# A nanobody interface on ribosomal protein eL30

## The target surface

The surface covered by the nanobody on large ribosomal subunit protein eL30 combined a loop bearing leucine, phenylalanine and arginine side chains, the helix preceding that loop, and a neighbouring strand that led into another helix. No experiments informed this work: all structures and effects on binding were predicted by computation. Residues are numbered sequentially along each chain, not by an antibody convention.

Target sequence: MAVKKQKKSTENINARLAMVMKSGKYCLGYKQTLKTLRAGKAKLVIIANNTPPLRKSEIEYYAMLAKTGVHHYNGNNIELGTACGKLFRVCTLSITDAGDSDIIRSMPSENA

Starting nanobody: QVQLVESGGGLVQAGGSLRLSCAASGSDISIYNVGWYRQAPGKQRELVAAIMPEGPTYYGDFVKGRFTISRGNAKNTVYLQMNSLSVEDTAVYYCAAVLGDDADYYEEYWGQGTQVTVSS

Computed backbone of the complex, before any changes:
């Protein structure tokens, strides 16, 4: 019986996200996330669990068109913001360069 | 606009306590998301604790229950009570205040920092 190492863990995602914040490239916020999707620069998009439904649907649509993976974070926009080391709330973010992080390969996502 | 001045830093022996103060002027601090950051030499700045206007708090994993962030709104001040200090807590501590609920549109204000040094 093999144990799958792709089970989601809040600790694991936050650690990988912290590595992106240290060594990678990213944009925080709805507006900047859309820009990166339209420009084809987004490699992964993360959406907080309390993102307004219209905003969530719009991000998902552009991610589908760009064939960019979408991860639904198991926390609200406060938790996601503080996981990024910020005092402001983050409803969506895009990773454009994972740096030293394995986040793109290690997380369940759509469209990938 | 808000101006922030940190105080309460200093030299303390391991196991000791300090209370940092972030005094605000120019605006009412109670409407801001407020946080304490720290930066040790050669290291990246990291979020220590945050407090939202409605009261919810956040602490970095390294805090391990030793620190408490609180508001003294009557004095327009935010506090960081630091207990059980160790050498690894040695850093410059910065207060920051953020107005706005969206990463696309926010105002961010910083104090100049207060040094905390923990000796063994």

In the starting complex, target Leu87 lay against binder Asn33, Tyr37 and Val98, and target Phe88 against binder Val98, Ala103 and Tyr106. Binder Glu54 formed a salt bridge with target Arg89. Binder Leu47, Met52 and Tyr58 covered the target helix carrying Ile78 and Thr82, while CDR3 reached the target segment from Leu28 to Lys31. In each trial, a script made substitutions in the best design so far, termed the incumbent, and the variant was compared with it.

## CDR3 and CDR2 on the flanks of the target loop

Trial 1 introduced Asp104Asn in CDR3, where the aspartate had rested against target Gly29 and Lys31 and hydrogen-bonded to the backbone of Tyr30 and Lys31. The predicted outcome for binding was essentially no change, and the starting design remained the incumbent. The asparagine only grazed target Lys31 and Gln32, and the backbone hydrogen bond between binder Ala103 and target Arg89 also disappeared. These polar contacts apparently offered little net benefit, perhaps because water competes well for such groups.

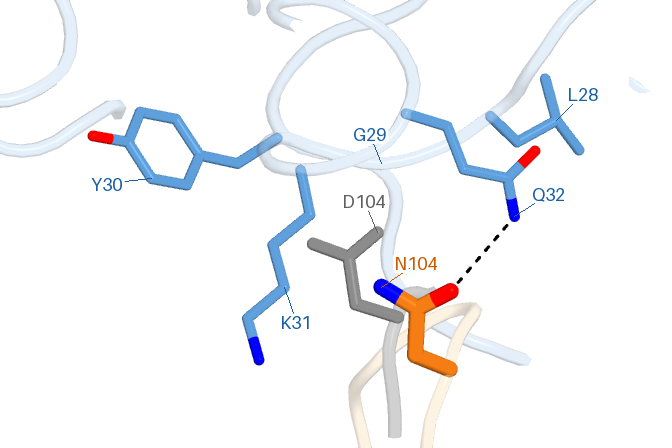
Asp104Asn, with the old side chain in gray, the new one in orange and target Leu28 through Gln32 in blue. Only one of the repeated predictions is pictured each time, with dashes for its possible hydrogen bonds; some don't hold up in repeat predictions, and the text doesn't count them.

Trial 2 made Pro53Ser at a CDR2 position without persistent target contact. Judged against the incumbent, the variant's predicted hold was firmer, and it was carried forward. The serine likewise made no lasting contact, while binder Asp104 lost its packing against target Gly29 and its hydrogen bonds to the target backbone. The contacts did not explain the gain, although removing proline's ring may have let CDR2 settle differently.

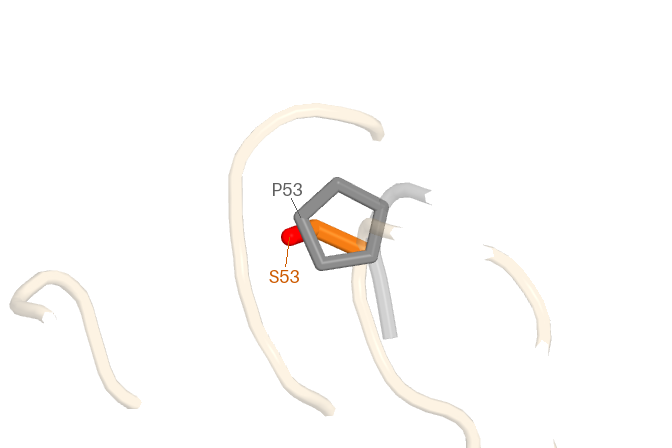
Pro53Ser, with no target residue near enough to be drawn.

Trial 3 tested Ala103Phe in CDR3. The alanine had lain against target Leu28 and Phe88, its backbone hydrogen-bonded to that of Arg89. As I read the prediction, this was a loss for binding. The phenylalanine gave up those contacts for target Tyr30, Arg55 and Cys91, suggesting that the ring did not fit easily where the methyl group had sat.

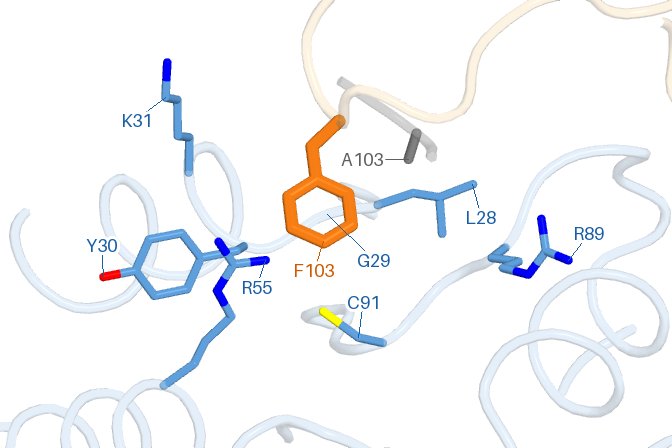
Ala103Phe among target residues including Leu28, Tyr30, Arg55, Arg89 and Cys91.

Trial 4 brought a paired change, Tyr58Phe/Asp101Glu. Tyr58 in CDR2 by then covered target Ile78, Glu79 and Thr82, whereas Asp101 in CDR3 only brushed target Arg89. The computed outcome was an improvement in binding, and both substitutions joined Ser53 in the incumbent. Each new residue kept its predecessor's contacts. Shedding a hydroxyl may have suited the partly nonpolar helix face, or the longer acid may have better complemented the arginine's charge, but neither substitution could be credited alone.

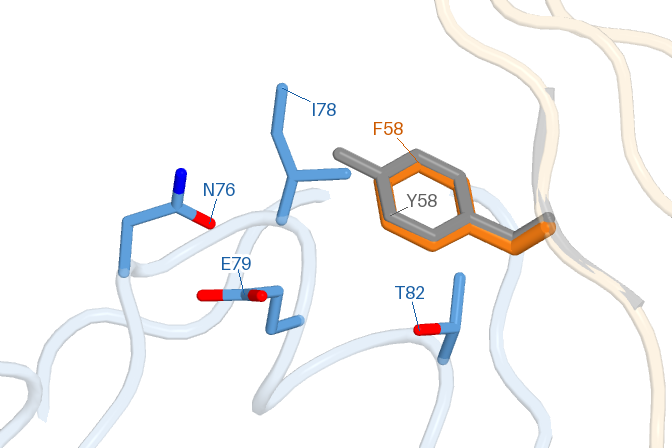
Tyr58Phe beside target Asn76, Ile78, Glu79 and Thr82.

## Around target Leu87 and Phe88

Trial 5 made Ala103Val, adding a branch to the residue that met target Leu28, Phe88 and the Arg89 backbone. Relative to the incumbent, the modelled grip was looser. Valine preserved the nonpolar contacts but lacked the hydrogen bond. Branching so near the main chain may have shifted CDR3 in a confined space.

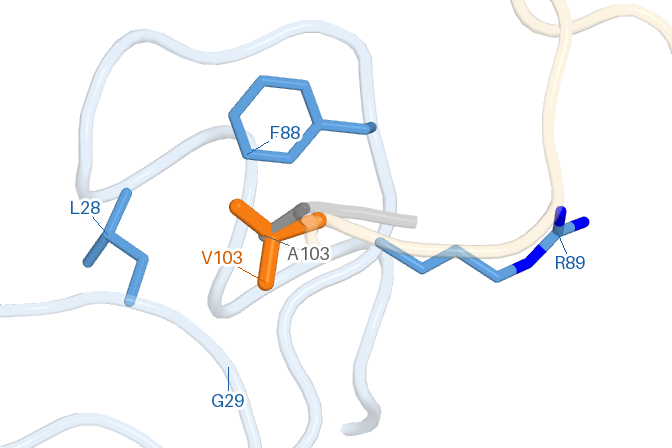
Ala103Val with target Leu28, Gly29, Phe88 and Arg89.

Trial 6 combined Gly35Pro/Tyr106Ile. Gly35 in CDR1 had marginal contact with target Leu87, and Tyr106 in CDR3 leaned on target Phe88. I took the prediction as a large loss for binding. The variant could not be placed reliably on the target, so no new contacts could be assigned. Proline might have distorted the binder's backbone, and isoleucine removed an aromatic partner for Phe88; either could have contributed.

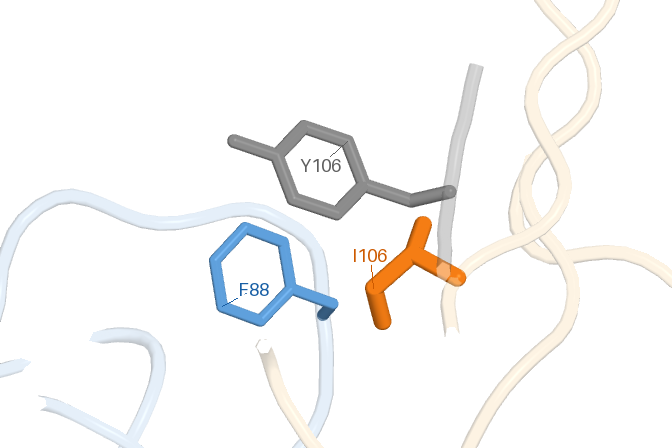
Tyr106Ile with target Phe88.

Trial 7 altered CDR3 with Ala96Ser/Asp102Trp. Ala96 had scarcely reached target Leu87, and Asp102 had skimmed target Phe88 and Arg89. The predicted result was a decline in binding. The serine remained at the margin of Leu87, while the tryptophan lay against Arg89. That added packing may not have repaid the loss of a negative charge near the arginine, though the more polar serine could also have been responsible.

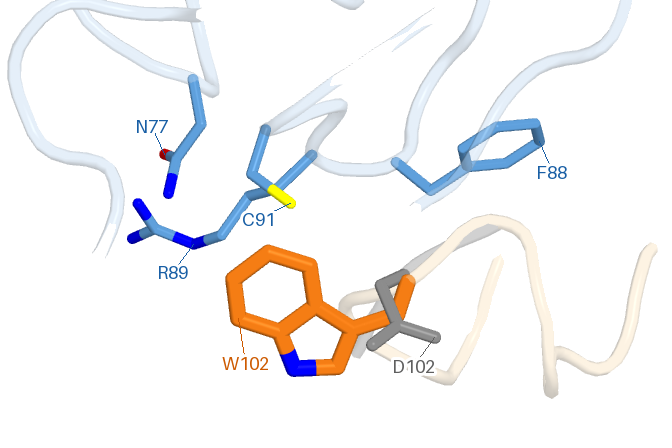
Asp102Trp near target Asn77, Phe88, Arg89 and Cys91.

Trial 8 enlarged CDR3 side chains through Val98Leu/Ala103Met. In the incumbent, Val98 contacted target Leu87, and Ala103 met target Leu28, Phe88 and the Arg89 backbone. By comparison, the variant's computed hold was much looser. Leucine added contact with target Phe88 and methionine with target Gly29, but the backbone hydrogen bond was lost. The extra contacts may have reflected crowding by either side chain.

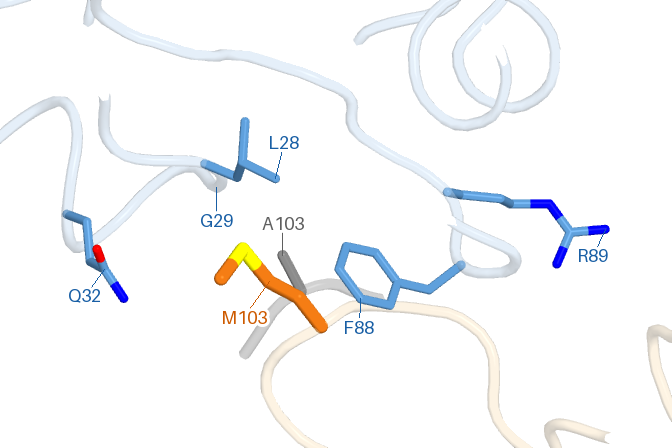
Ala103Met with target Leu28, Gly29, Gln32, Phe88 and Arg89.

Trial 9 paired Gly35Met/Asp104Gln, replacing the glycine at the fringe of target Leu87 and the aspartate that rested on target Lys31. In my reading, the prediction amounted to a severe loss for binding. No dependable arrangement of the complex emerged. Since an amide had been tolerated at binder position 104, and Gly35Pro had accompanied a similar result, a lack of room at position 35 seemed plausible, although that position was not varied alone.

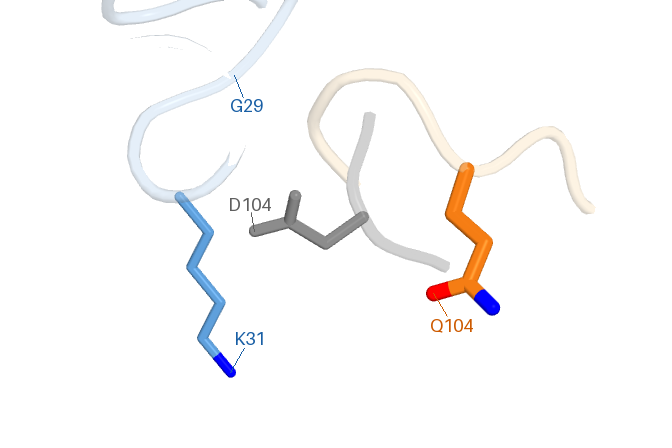
Asp104Gln beside target Gly29 and Lys31.

Trial 10 applied Ala103Phe again, now to the incumbent carrying Phe58 and Glu101, in which the alanine still met target Leu28, Phe88 and the Arg89 backbone. The modelled outcome was a steep decline in binding. This time the ring stayed against Leu28 and Phe88, without the hydrogen bond. Phenylalanine had thus been unfavourable in either placement, consistent with a site too tight for it.

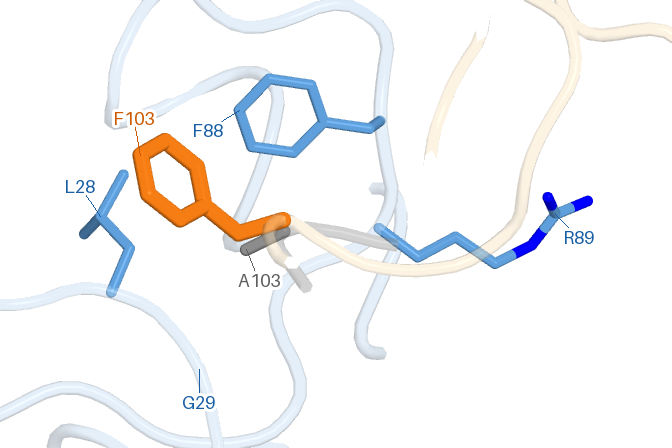
Ala103Phe with target Leu28, Gly29, Phe88 and Arg89.

## The target helix and strand

Trial 11 made Phe58Tyr/Ala103Ser, adding a hydroxyl both to the ring covering target Ile78, Glu79 and Thr82 and to the alanine beside target Leu28, Phe88 and Arg89. Set against the incumbent, the variant was predicted to hold far more loosely. The tyrosine retained only Thr82. The serine kept the nonpolar contacts and hydrogen-bonded to the target backbone at Leu28 and Gly29, but lost the bond to Arg89. Stripping water from either hydroxyl may have been costly; their effects could not be separated.

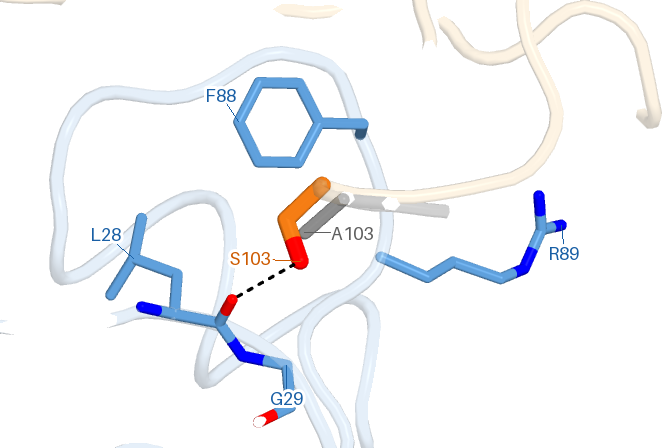
Ala103Ser near target Leu28, Gly29, Phe88 and Arg89.

Trial 12 introduced Met52Phe in CDR2, where the methionine had contacted only target Ile78. As I saw it, the prediction was a gain for binding, and the variant became the incumbent. The phenylalanine kept Ile78 and also reached target Thr82, Leu87 and Phe88. Its broad, rigid ring probably filled the nonpolar space between the target's helix and loop better than the flexible methionine had.

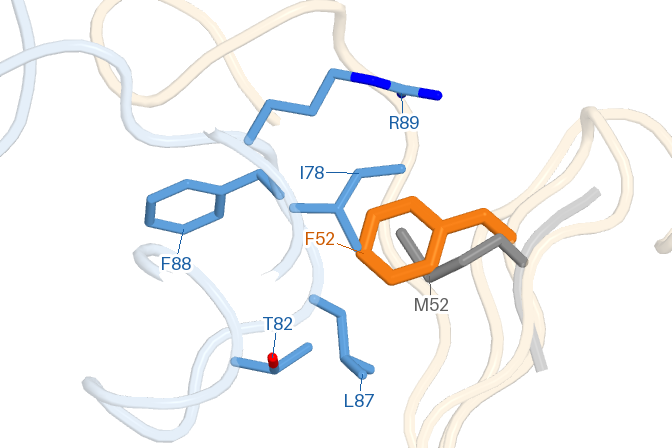
Met52Phe among target Ile78, Thr82, Leu87, Phe88 and Arg89.

Trial 13 changed adjacent CDR3 residues with Ala103Trp/Asp104Glu. In the new incumbent, Ala103 lay against target Leu28 and Phe88 without its earlier hydrogen bond, and Asp104 only skirted target Leu28 through Gln32. The expected effect on binding was a large decline. Tryptophan kept the alanine's contacts, added target Gln32 and hydrogen-bonded to the Leu28 backbone, while glutamate merely grazed target Lys31. Excess bulk at position 103 again offered an explanation, although the glutamate could have shared the cost.

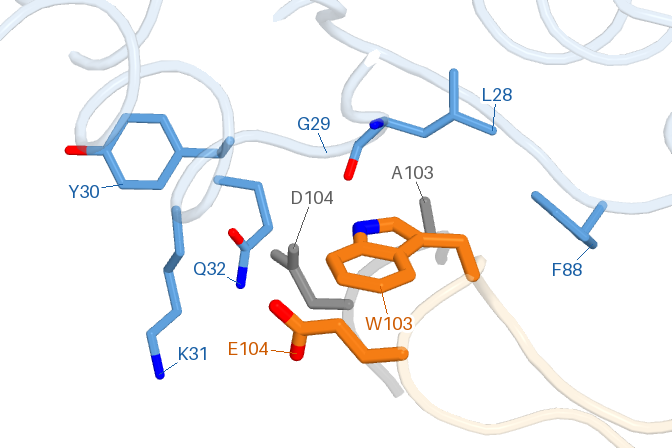
Ala103Trp/Asp104Glu alongside target Leu28 through Gln32 and Phe88.

Trial 14 tested Ala50Val/Asp104Tyr. Ala50 in CDR2 had only slight contact with target Leu87, as did Asp104 with target Leu28 through Gln32. Compared with the incumbent, the predicted hold was weaker. Yet valine now pressed against Leu87, and the tyrosine lay along target Gly29 to Lys31, hydrogen-bonding to the backbone of Tyr30 and Lys31. Binder Asp61 also came close to target Glu11, so repulsion between these acids, or crowding at Leu87, may have outweighed the added contacts.

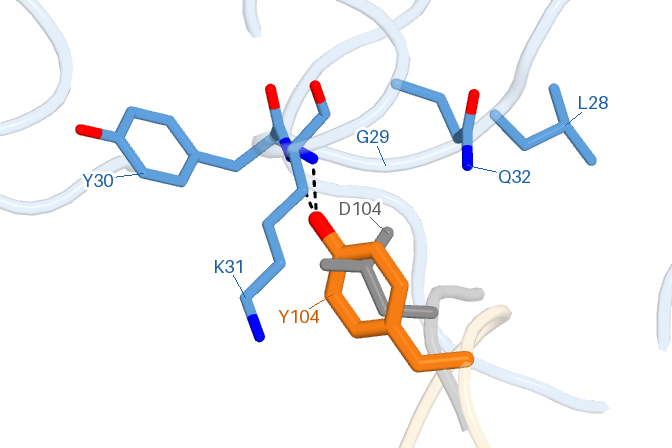
Asp104Tyr beside target Leu28, Gly29, Tyr30, Lys31 and Gln32.

## CDR3 and CDR1 at the target loop

Trial 15 made Ala97Phe/Ala103Ile in CDR3. Ala97 had no sustained contact with the target, and Ala103 sat against target Leu28 and Phe88. I read the computed result as a heavy loss for binding. Contacts at both positions were unchanged and did not account for it. The phenylalanine may have disturbed the binder's own packing, or isoleucine may have fitted poorly, as valine apparently had.

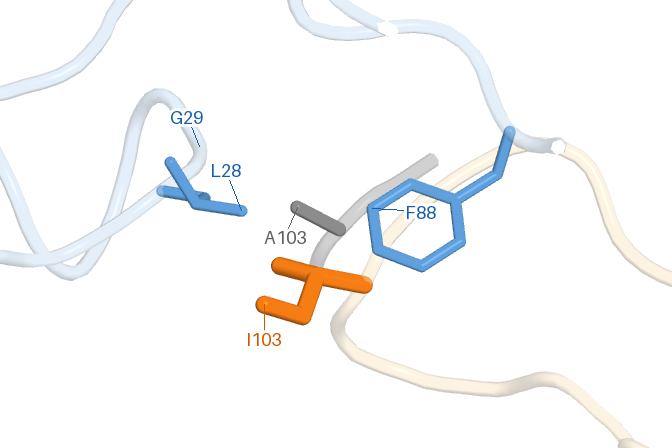
Ala103Ile with target Leu28, Gly29 and Phe88.

Trial 16 removed a CDR1 side chain through Asn33Gly. The asparagine had both rested against target Leu87 and hydrogen-bonded to its backbone. The predicted outcome was a sharp decline in binding. Glycine hardly reached Leu87, and binder Phe52 lost contact with target Phe88, suggesting that the asparagine had helped hold the target loop in position. The backbone bond between binder Ala103 and target Arg89 returned but did not compensate.

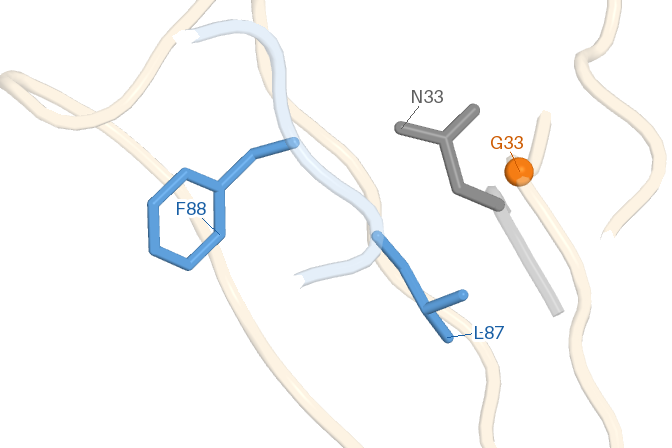
Asn33Gly beside target Leu87 and Phe88.

## The interface as a whole

The best design overall was the incumbent from trial 12, carrying Met52Phe/Pro53Ser/Tyr58Phe/Asp101Glu. It was predicted to bind far better than the starting nanobody, and its interface was modelled with confidence.

Final nanobody: QVQLVESGGGLVQAGGSLRLSCAASGSDISIYNVGWYRQAPGKQRELVAAIFSEGPTFYGDFVKGRFTISRGNAKNTVYLQMNSLSVEDTAVYYCAAVLGEDADYYEEYWGQGTQVTVSS

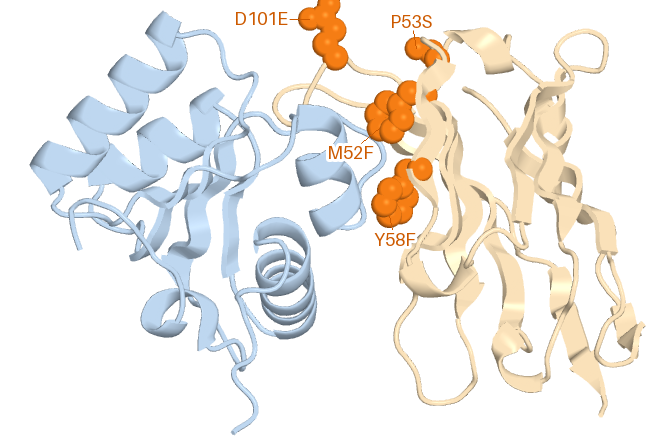
The final complex, with the target in pale blue, the binder in pale orange and the side chains that differ from the start as orange spheres.

The predictions favoured a binder that enclosed target Leu87 and Phe88 in closely fitting side chains while hydrogen-bonding to the backbone of their loop. Single substitutions supported a polar asparagine at binder position 33, an aromatic ring at 52 spanning helix and loop, and a small alanine at 103. Serine was preferred to proline at 53 despite making no lasting contact, and Phe58 and Glu101 were supported only as a pair. Binder Tyr37, Leu47, Val98 and Tyr106 supplied further packing, and Glu54 paired with target Arg89, although none was varied alone.

The predictions disfavoured removing the Asn33 side chain and every variant that enlarged Ala103. Less certainly, because other substitutions accompanied them, they also disfavoured replacements of binder Gly35. Extra hydrogen bonds to the target backbone from Leu28 to Lys31 brought no evident benefit. Added bulk was favoured where CDR2 met the nonpolar surface between target Ile78 and Phe88, whereas beside target Leu28 a methyl group was the best fit tried.